# A minibinder against the strand edge of an immunity protein

A phenylalanine on a β-strand marked this site, offering its ring for packing and its backbone for strand pairing. It belongs to the target, immunity protein 50 of a polymorphic toxin system from Gammaproteobacteria.

Target sequence: MKFDNRYIIEIGSLIIQSDDLTTEDWDSVSIIFDVGEGHVANSGFIYLGNDVEPCIAEIDDEPVAIDNKVIEFREHIESVSGHKFKQLLVQIERGSGKIKIDFEFDNHERWKITPSNINEIKGYLKPNFD

Starting binder, 68 residues: MKLSLEDHLEILKELVEEDEDVDKAEVYLEEQEGNKFKARVIFYKKDGVIEYIVEFDADKNSIIITKQ

In silico complex, binder last:
Amino acid sequence: MKFDNRYIIEIGSLIIQSDDLTTEDWDSVSIIFDVGEGHVANSGFIYLGNDVEPCIAEIDDEPVAIDNKVIEFREHIESVSGHKFKQLLVQIERGSGKIKIDFEFDNHERWKITPSNINEIKGYLKPNFD
Amino acid sequence: MKLSLEDHLEILKELVEEDEDVDKAEVYLEEQEGNKFKARVIFYKKDGVIEYIVEFDADKNSIIITKQ
């Protein structure tokens, strides 16, 4: 089976298979990918009822597999649009099976999680598909 | 910057392009209002049928995919 022509579905599937999401209960998740020249990193939050926990999207034994798929997706989006996104926000709701993707092309700090903003941004990033 | 309508249609096209596991794919554009589009995508595979509803909002650079 090949996964190379369904980037969004594959990225969502890989996130769901990550260590944090397979070992914890969750209603929804938000993962932010920071992508630049020569780097990629991700961070996010797991939401369960009123509880929020920070997380990263990482698969045991293949810790960069998800980040690498996002890099492939970024190259694809560039080939289509002529532009490289700087951040990618991926949100998944478990009960509905919905995946939401938001692209940020200009502001590499739009969804950046920092110690000074984490208590505010965790609420701001709570998935809402309506 | 915002992705164009054409950019979103190319992204939708990638969701429906054949891979080795898909025998046939169909796309139905069900709604269009301004820069918002809703499409139904159906993949016919040897072991079954997978259906997605794809909604995109070009004003927000946003795509929502729901598996049916």
């Amino acid at each position: 089976m090949k996964f190379d022509n369904r980037y969004i579905i594959e990225i969502g599937s890989l996130i769901i298979q990550s260590d944090d999401l397979t070992t914890e209960d969750w209603d929804s998740v938000s993962i932010i990918f920071d992508v630049g020249e020569g780097h990629v990193a991700n961070s996010g939050f797991i939401y369960l009822g009123n509880d929020v926990e920070p997380c990263i999207a990482e698969i045991d034994d293949e810790p960069v597999a998800i980040d690498n798929k996002v890099i492939e997706f970024r190259e694809h989006i560039e080939s289509v649009s002529g532009h490289k996104f700087k951040q990618l926000l991926v949100q998944i709701e478990r009960g509905s099976g919905k995946i939401k993707i938001d692209f940020e092309f200009d502001n590499h700090e739009r969804w950046k999680i920092t110690p000074s903003n984490i208590n505010e941004i965790k609420g701001y990033l709570k998935p809402n598909f309506d | 910057m915002k992705l164009s309508l054409e950019d979103h249609l190319e992204i939708l096209k990638e969701l429906v392009e054949e891979d080795e596991d898909v025998d046939k794919a169909e796309v139905y554009l069900e709604e269009q209002e301004g820069n918002k589009f809703k499409a139904r995508v159906i993949f016919y595979k040897k072991d079954g049928v997978i259906e997605y509803i794809v909604e995109f909002d070009a004003d927000k650079n946003s795509i929502i995919i729901t598996k049916q």

That phenylalanine, target F103, joined I101 and I99 in backbone hydrogen bonds with the binder's fourth strand. The binder's first helix lay against target H76, I77, V80 and S81, and the following loop reached target N5 and R6. All structures and effects on binding here were computed, not measured, and may be mistaken.

Each variant was made from the parent sequence, meaning the best binder up to that point.

## The paired strand and its flanks

I63T gave a predicted loss. In the binder's fourth strand, I63 had rested against target I8 and F103 while its backbone paired with target I101. With threonine, the binder could not be placed reliably, suggesting that a small polar side chain suited this greasy patch poorly.

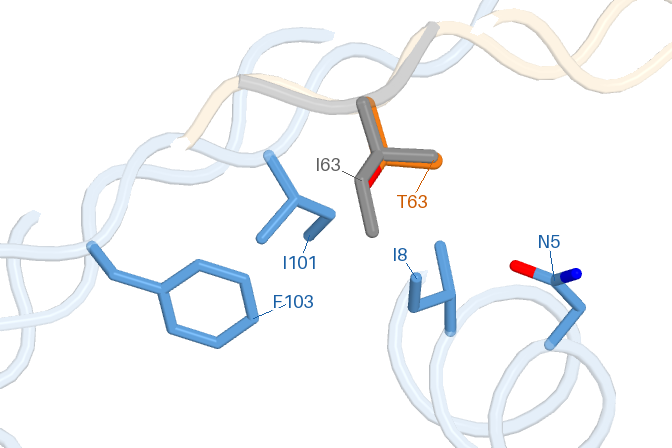
I63T beside target I8, I101 and F103, with the old side chain gray, the new one orange and target residues blue. The close-ups each come from a single predicted structure, whose polar contacts are dashed; a bond that most other predictions lack is treated as absent in the text.

D7N/E20V/K45H also came out as a predicted loss. Binder D7 in the first helix had touched target S81, loop residue E20 had grazed target K2, and K45 in the second strand had no lasting partner. No dependable complex emerged, and the three charge changes could not be separated.

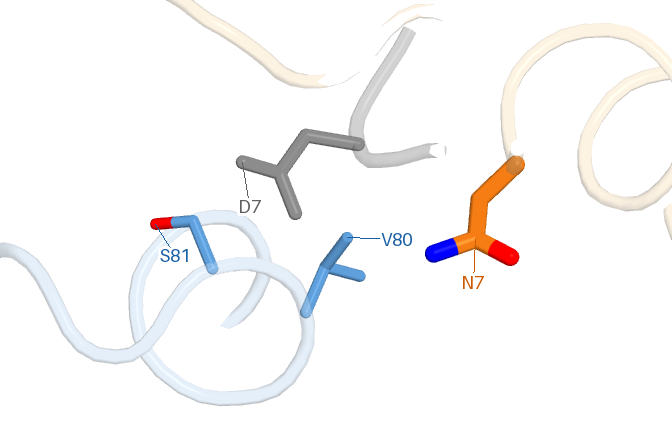
D7N near target V80 and S81, with the variant laid onto the parent's pose.

T66W brought a predicted gain and entered the parent sequence. Both side chains, near the end of the fourth strand, lay against target K98. The broad indole ring probably covered more of the lysine's long hydrocarbon stem than threonine could.

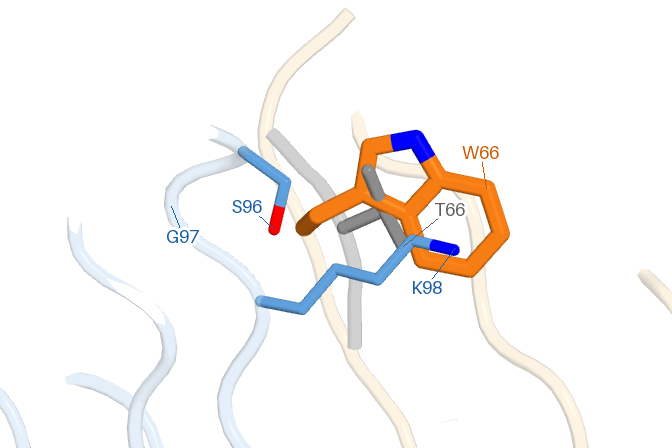
T66W beside target S96, G97 and K98.

For E17D/I63E, the predicted loss was large. Binder E17 had only brushed target N5, whereas I63 had sat against target I8 and F103, and the variant had no convincing binding mode. A charge in that nonpolar patch seemed the likelier cause, given the earlier threonine result.

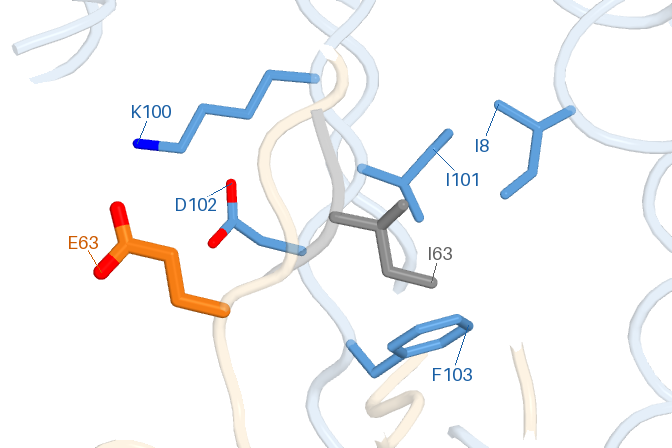
I63E near target I8, I101 and F103, superimposed on the parent's pose.

E17N left predicted binding essentially unchanged and was not kept. Asparagine in this binder loop skimmed target N5 just as glutamate had, so the charge apparently mattered little.

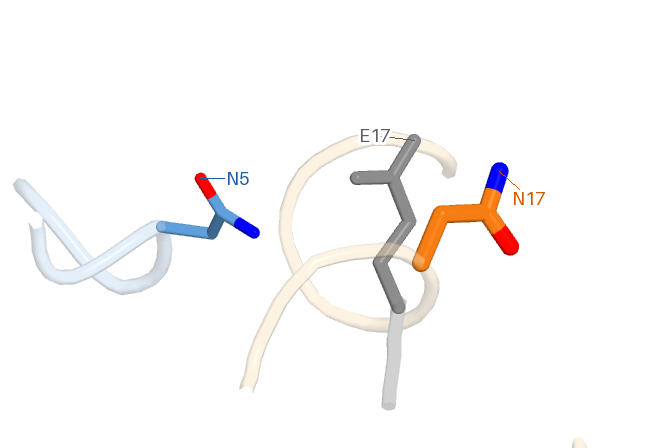
E17N beside target N5.

I65F led to a predicted loss. The binder's strand still paired with target I99, and the ring reached target I9 as well as I8, but binder E14 lost its contact with target N5. The extra bulk may have disturbed the fit of the neighbouring helix.

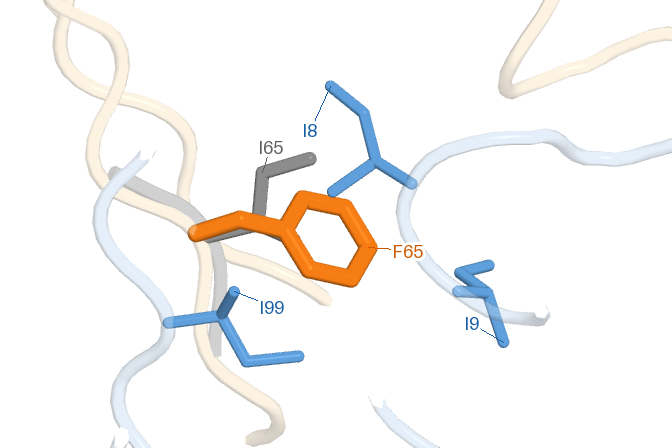
I65F among target I8, I9 and I99.

H8F/I65V produced a large predicted gain and became the parent sequence. Valine preserved the contact with target I8 and the pairing with I99, while binder position 8 in the helix had no regular target partner before or after. Binder L15 now met target I9, although E14 left target N5 and D19 lost its salt bridge to target R6. A smaller strand residue may have let the helix settle, or phenylalanine may have improved the binder's own packing; neither edit was tested alone.

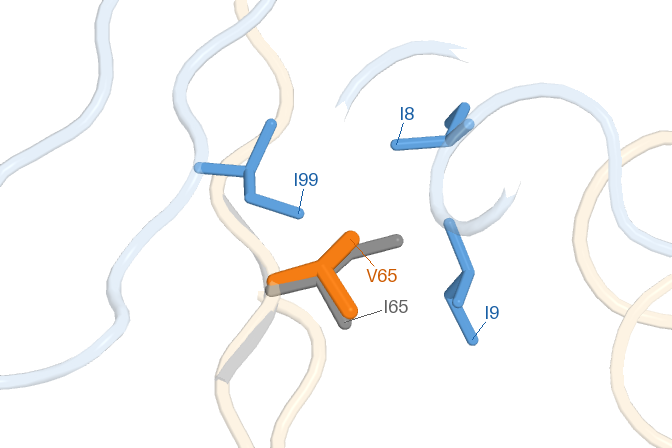
I65V among target I8, I9 and I99.

With I64T came a predicted loss. Isoleucine had spanned target K98, K100 and F129, and threonine no longer reached K98. The binder regained the D19 salt bridge and added a hydrogen bond from N61 to the backbone of target F103, but these apparently did not offset the reduced packing in this parent.

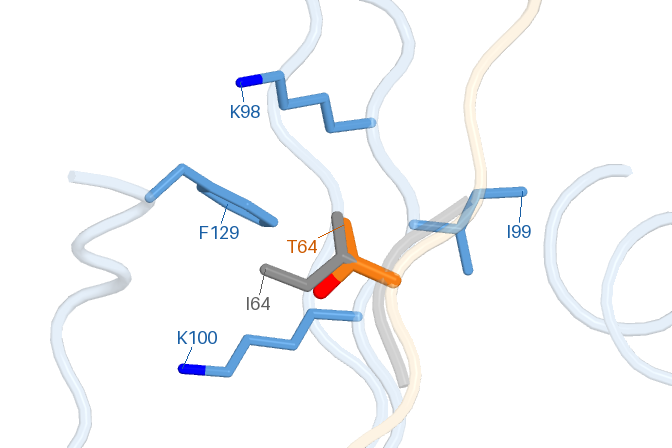
I64T beside target K98, K100 and F129.

## The first helix

E14Y/V27A registered a predicted loss. In the binder's helix, E14 had lain against target Y7 and H76. Tyrosine kept H76 but traded Y7 for target K2, F3 and D4, and binder L15 came away from target I9. Position 27, in the binder's first strand, was outside the interface, though alanine there could have affected the fold.

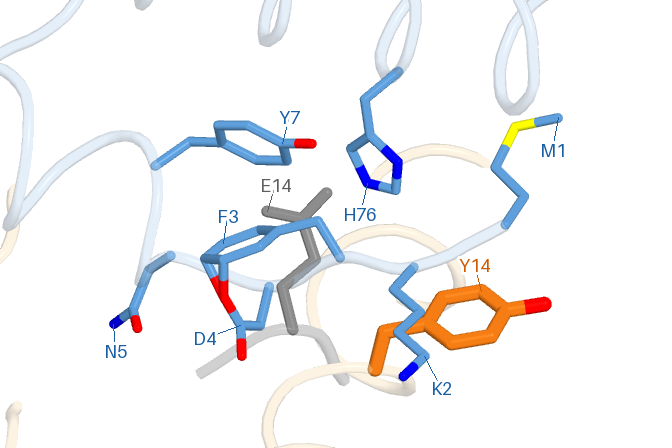
E14Y with target K2, F3, D4, Y7 and H76.

E14Y/V41L likewise ended in a predicted loss. This time the tyrosine touched target N5 and H76, again giving up Y7, and binder L15 again left target I9. Position 41 in the binder's second strand stayed clear of the target, so suspicion fell on the shared tyrosine.

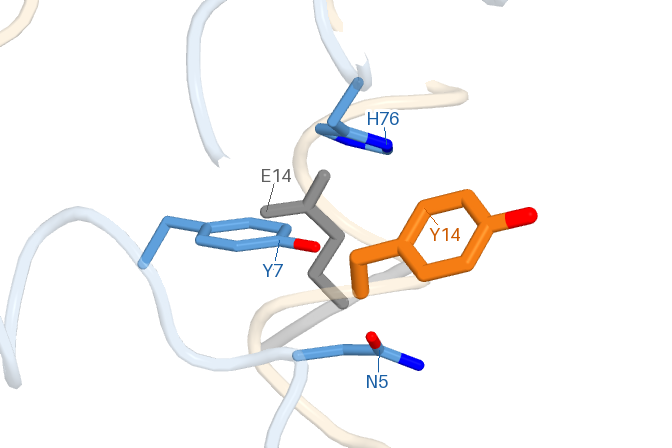
E14Y with target N5, Y7 and H76.

A predicted loss followed E14Y/I64T too. Binder position 14 exchanged target Y7 for N5, position 64 let go of target K98, and L15 parted from target I9, although the D19 salt bridge returned. The recurring changes around the helix suggested that tyrosine fitted awkwardly there.

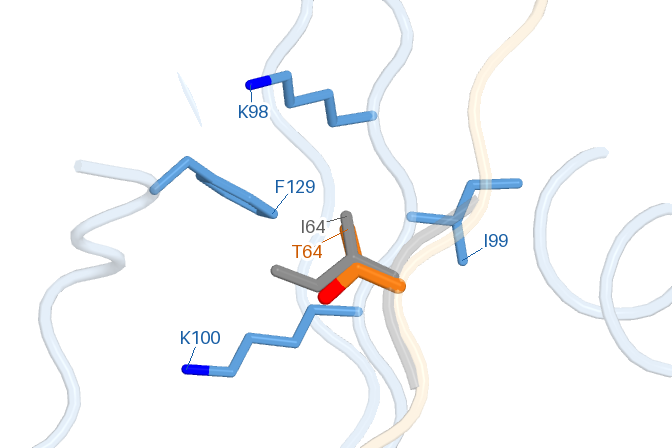
I64T beside target K98, K100 and F129.

L3R/E14D caused a large predicted loss. Near the binder's N terminus, L3 had nestled against target F103 and F105, while E14 had met target Y7 and H76. The variant could not be positioned with confidence. Arginine put a charge where leucine had packed, and aspartate shortened the reach from the helix; either could have been responsible.

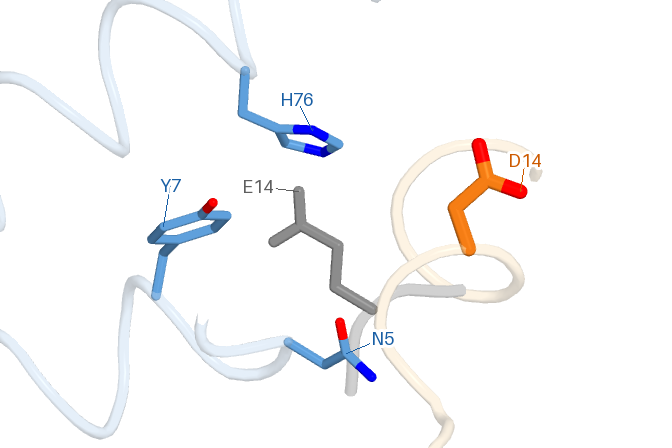
E14D near target N5, Y7 and H76, overlaid on the parent's pose.

E14A/S62A yielded a predicted loss. Alanine at binder position 14 still touched target Y7 and H76, but in the fourth strand, removing the S62 hydroxyl removed its hydrogen bond to target D102. Both that bond and the reduced surface at position 14 may have counted.

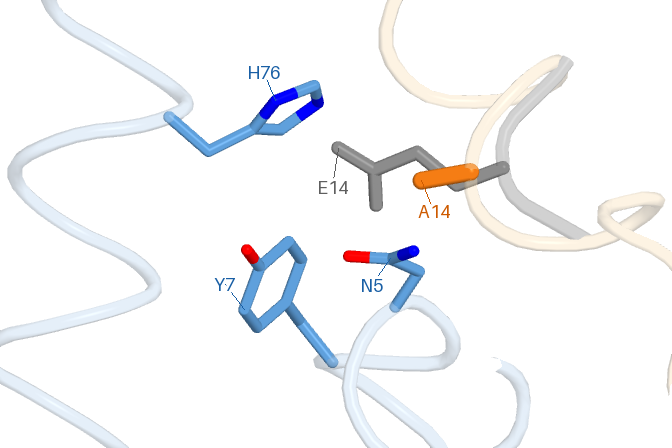
E14A beside target N5, Y7 and H76.

The outcome for E10D was a predicted loss. Aspartate maintained the helix's contact with target V80, and binder F43 picked up target R6, but L15 slipped from target I9. Since the charge was the same, side-chain length or aspartate's lower helix propensity offered a plausible explanation.

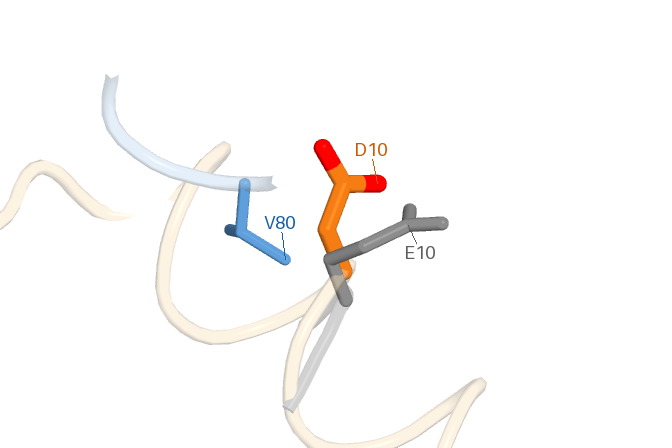
E10D against target V80.

## The binder's ends and the target's N-terminal segment

M1H/Y52I/I64T delivered a predicted gain, and all three edits passed into the parent sequence. Histidine retained methionine's contacts with target H83 and F105 and the backbone hydrogen bond to D106. In the binder's third strand, position 52 switched from target I9 to F3, while T64 held target K98 and K100 but not F129.

Elsewhere, binder E14 gained a hydrogen bond to the backbone of target Y7, and the backbones of L15 and E17 bonded to target R6. Binder L15 and I63 gave up target I9 and I8, respectively. Because I64T alone had been unfavourable, the benefit probably arose from the other edits or from the combination.

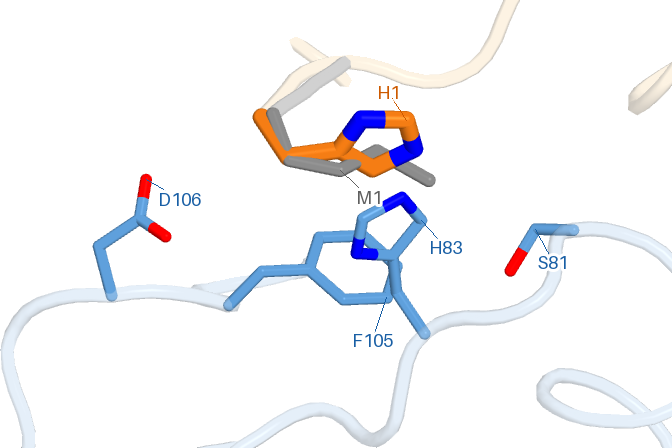
M1H beside target H83, F105 and D106.

E14N/I52F/W66L resulted in a large predicted loss. Asparagine bonded to the backbones of target N5 and Y7 but left H76, and phenylalanine went to target I9 in place of F3. Leucine still touched target K98, yet binder T64 lost both target lysines and F43 lost target F3. Packing had thinned in several places, and no single edit could be blamed.

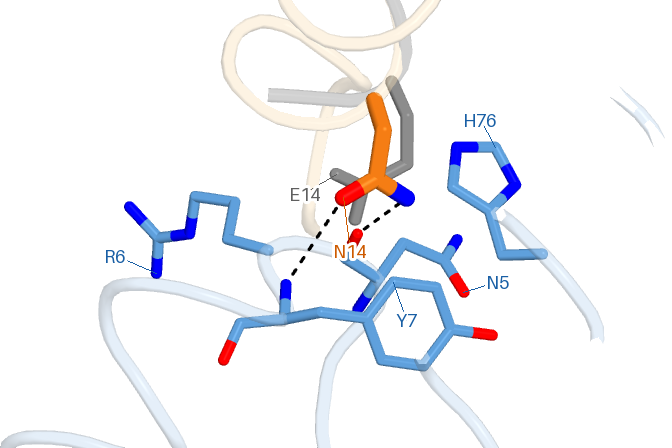
E14N with target N5, R6, Y7 and H76.

On its own, E14K gave a predicted loss. Lysine kept target H76 but neither packed against nor bonded to Y7. Binder E17 and D19 both released target R6, and T64 left target K98. A positive charge near that arginine may have unsettled the surrounding polar network.

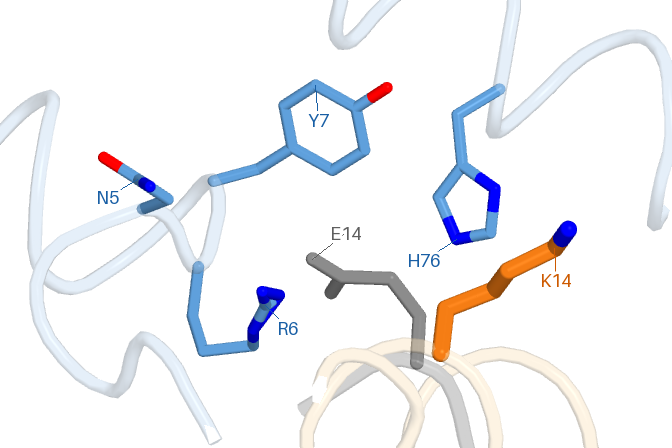
E14K with target N5, R6, Y7 and H76.

H1M/T64I/W66T, which restored three starting residues, showed a large predicted loss. Binder position 1 kept its partners, I64 recovered target F129, I63 recovered target I8, and T66 still met target K98. However, the backbone bonds from binder L15 and E17 to target R6 disappeared, as did the contact of F43 with target F3. Removing tryptophan plausibly contributed, given its earlier benefit alone.

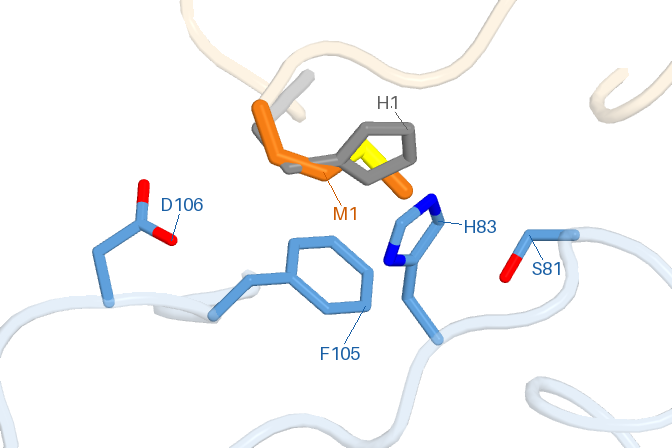
H1M beside target H83, F105 and D106.

A large predicted loss also accompanied E17W/W66Q. Tryptophan in the binder's loop found no stable partner, the links from positions 15, 17 and 19 to target R6 vanished, and E14 lost its bond to target Y7. Glutamine touched target K98 and added a hydrogen bond to the backbone of S96, apparently too little to compensate.

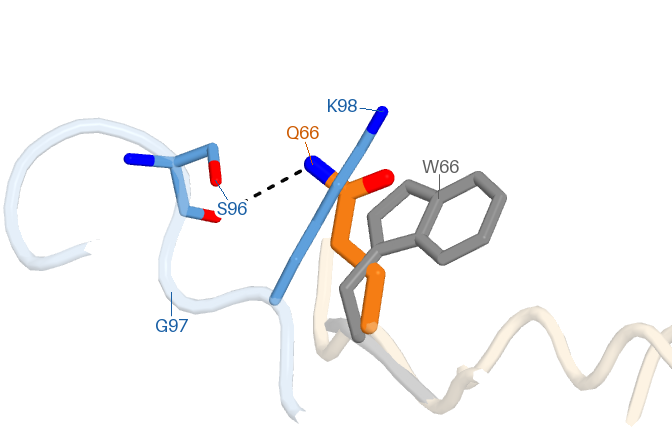
W66Q beside target S96, G97 and K98.

## The interface as a whole

The best design carried M1H/H8F/Y52I/I64T/I65V/T66W. It showed a large predicted gain over the start, and its interface was modelled with confidence.

Final sequence: HKLSLEDFLEILKELVEEDEDVDKAEVYLEEQEGNKFKARVIFYKKDGVIEIIVEFDADKNSITVWKQ

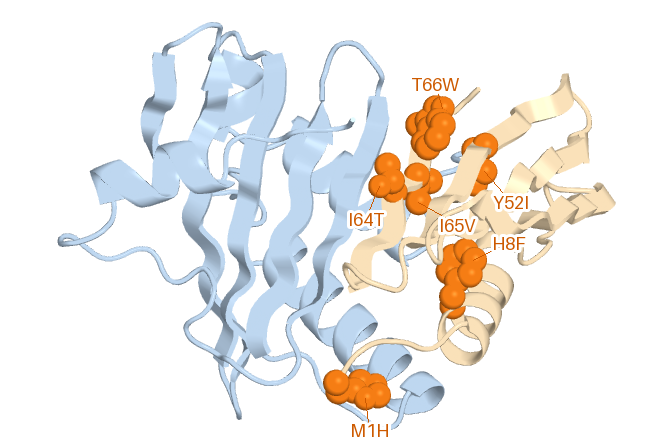
The whole final complex, with the target pale blue, the binder pale orange and side chains that differ from the start as orange spheres.

The predictions favoured a binder strand paired with target I99, I101 and F103. On that strand they preferred isoleucine at 63 against target F103, a compact aliphatic residue at 65 against target I8 and I9, and tryptophan at 66 over target K98, the only gain traced to a single edit. Threonine at 64 was acceptable only in combination with H1 and I52.

Around the strand, the favoured binder kept leucine at 3 against target F103 and F105, glutamate at 10 against target V80, and glutamate at 14 against target Y7 and H76, with residues 15, 17 and 19 holding target R6. The predictions argued against polar or charged residues at 63, a bulky ring at 65, aspartate at 10 and lysine at 14. Every other replacement of binder E14 or W66 also came with a predicted loss, though always alongside other edits.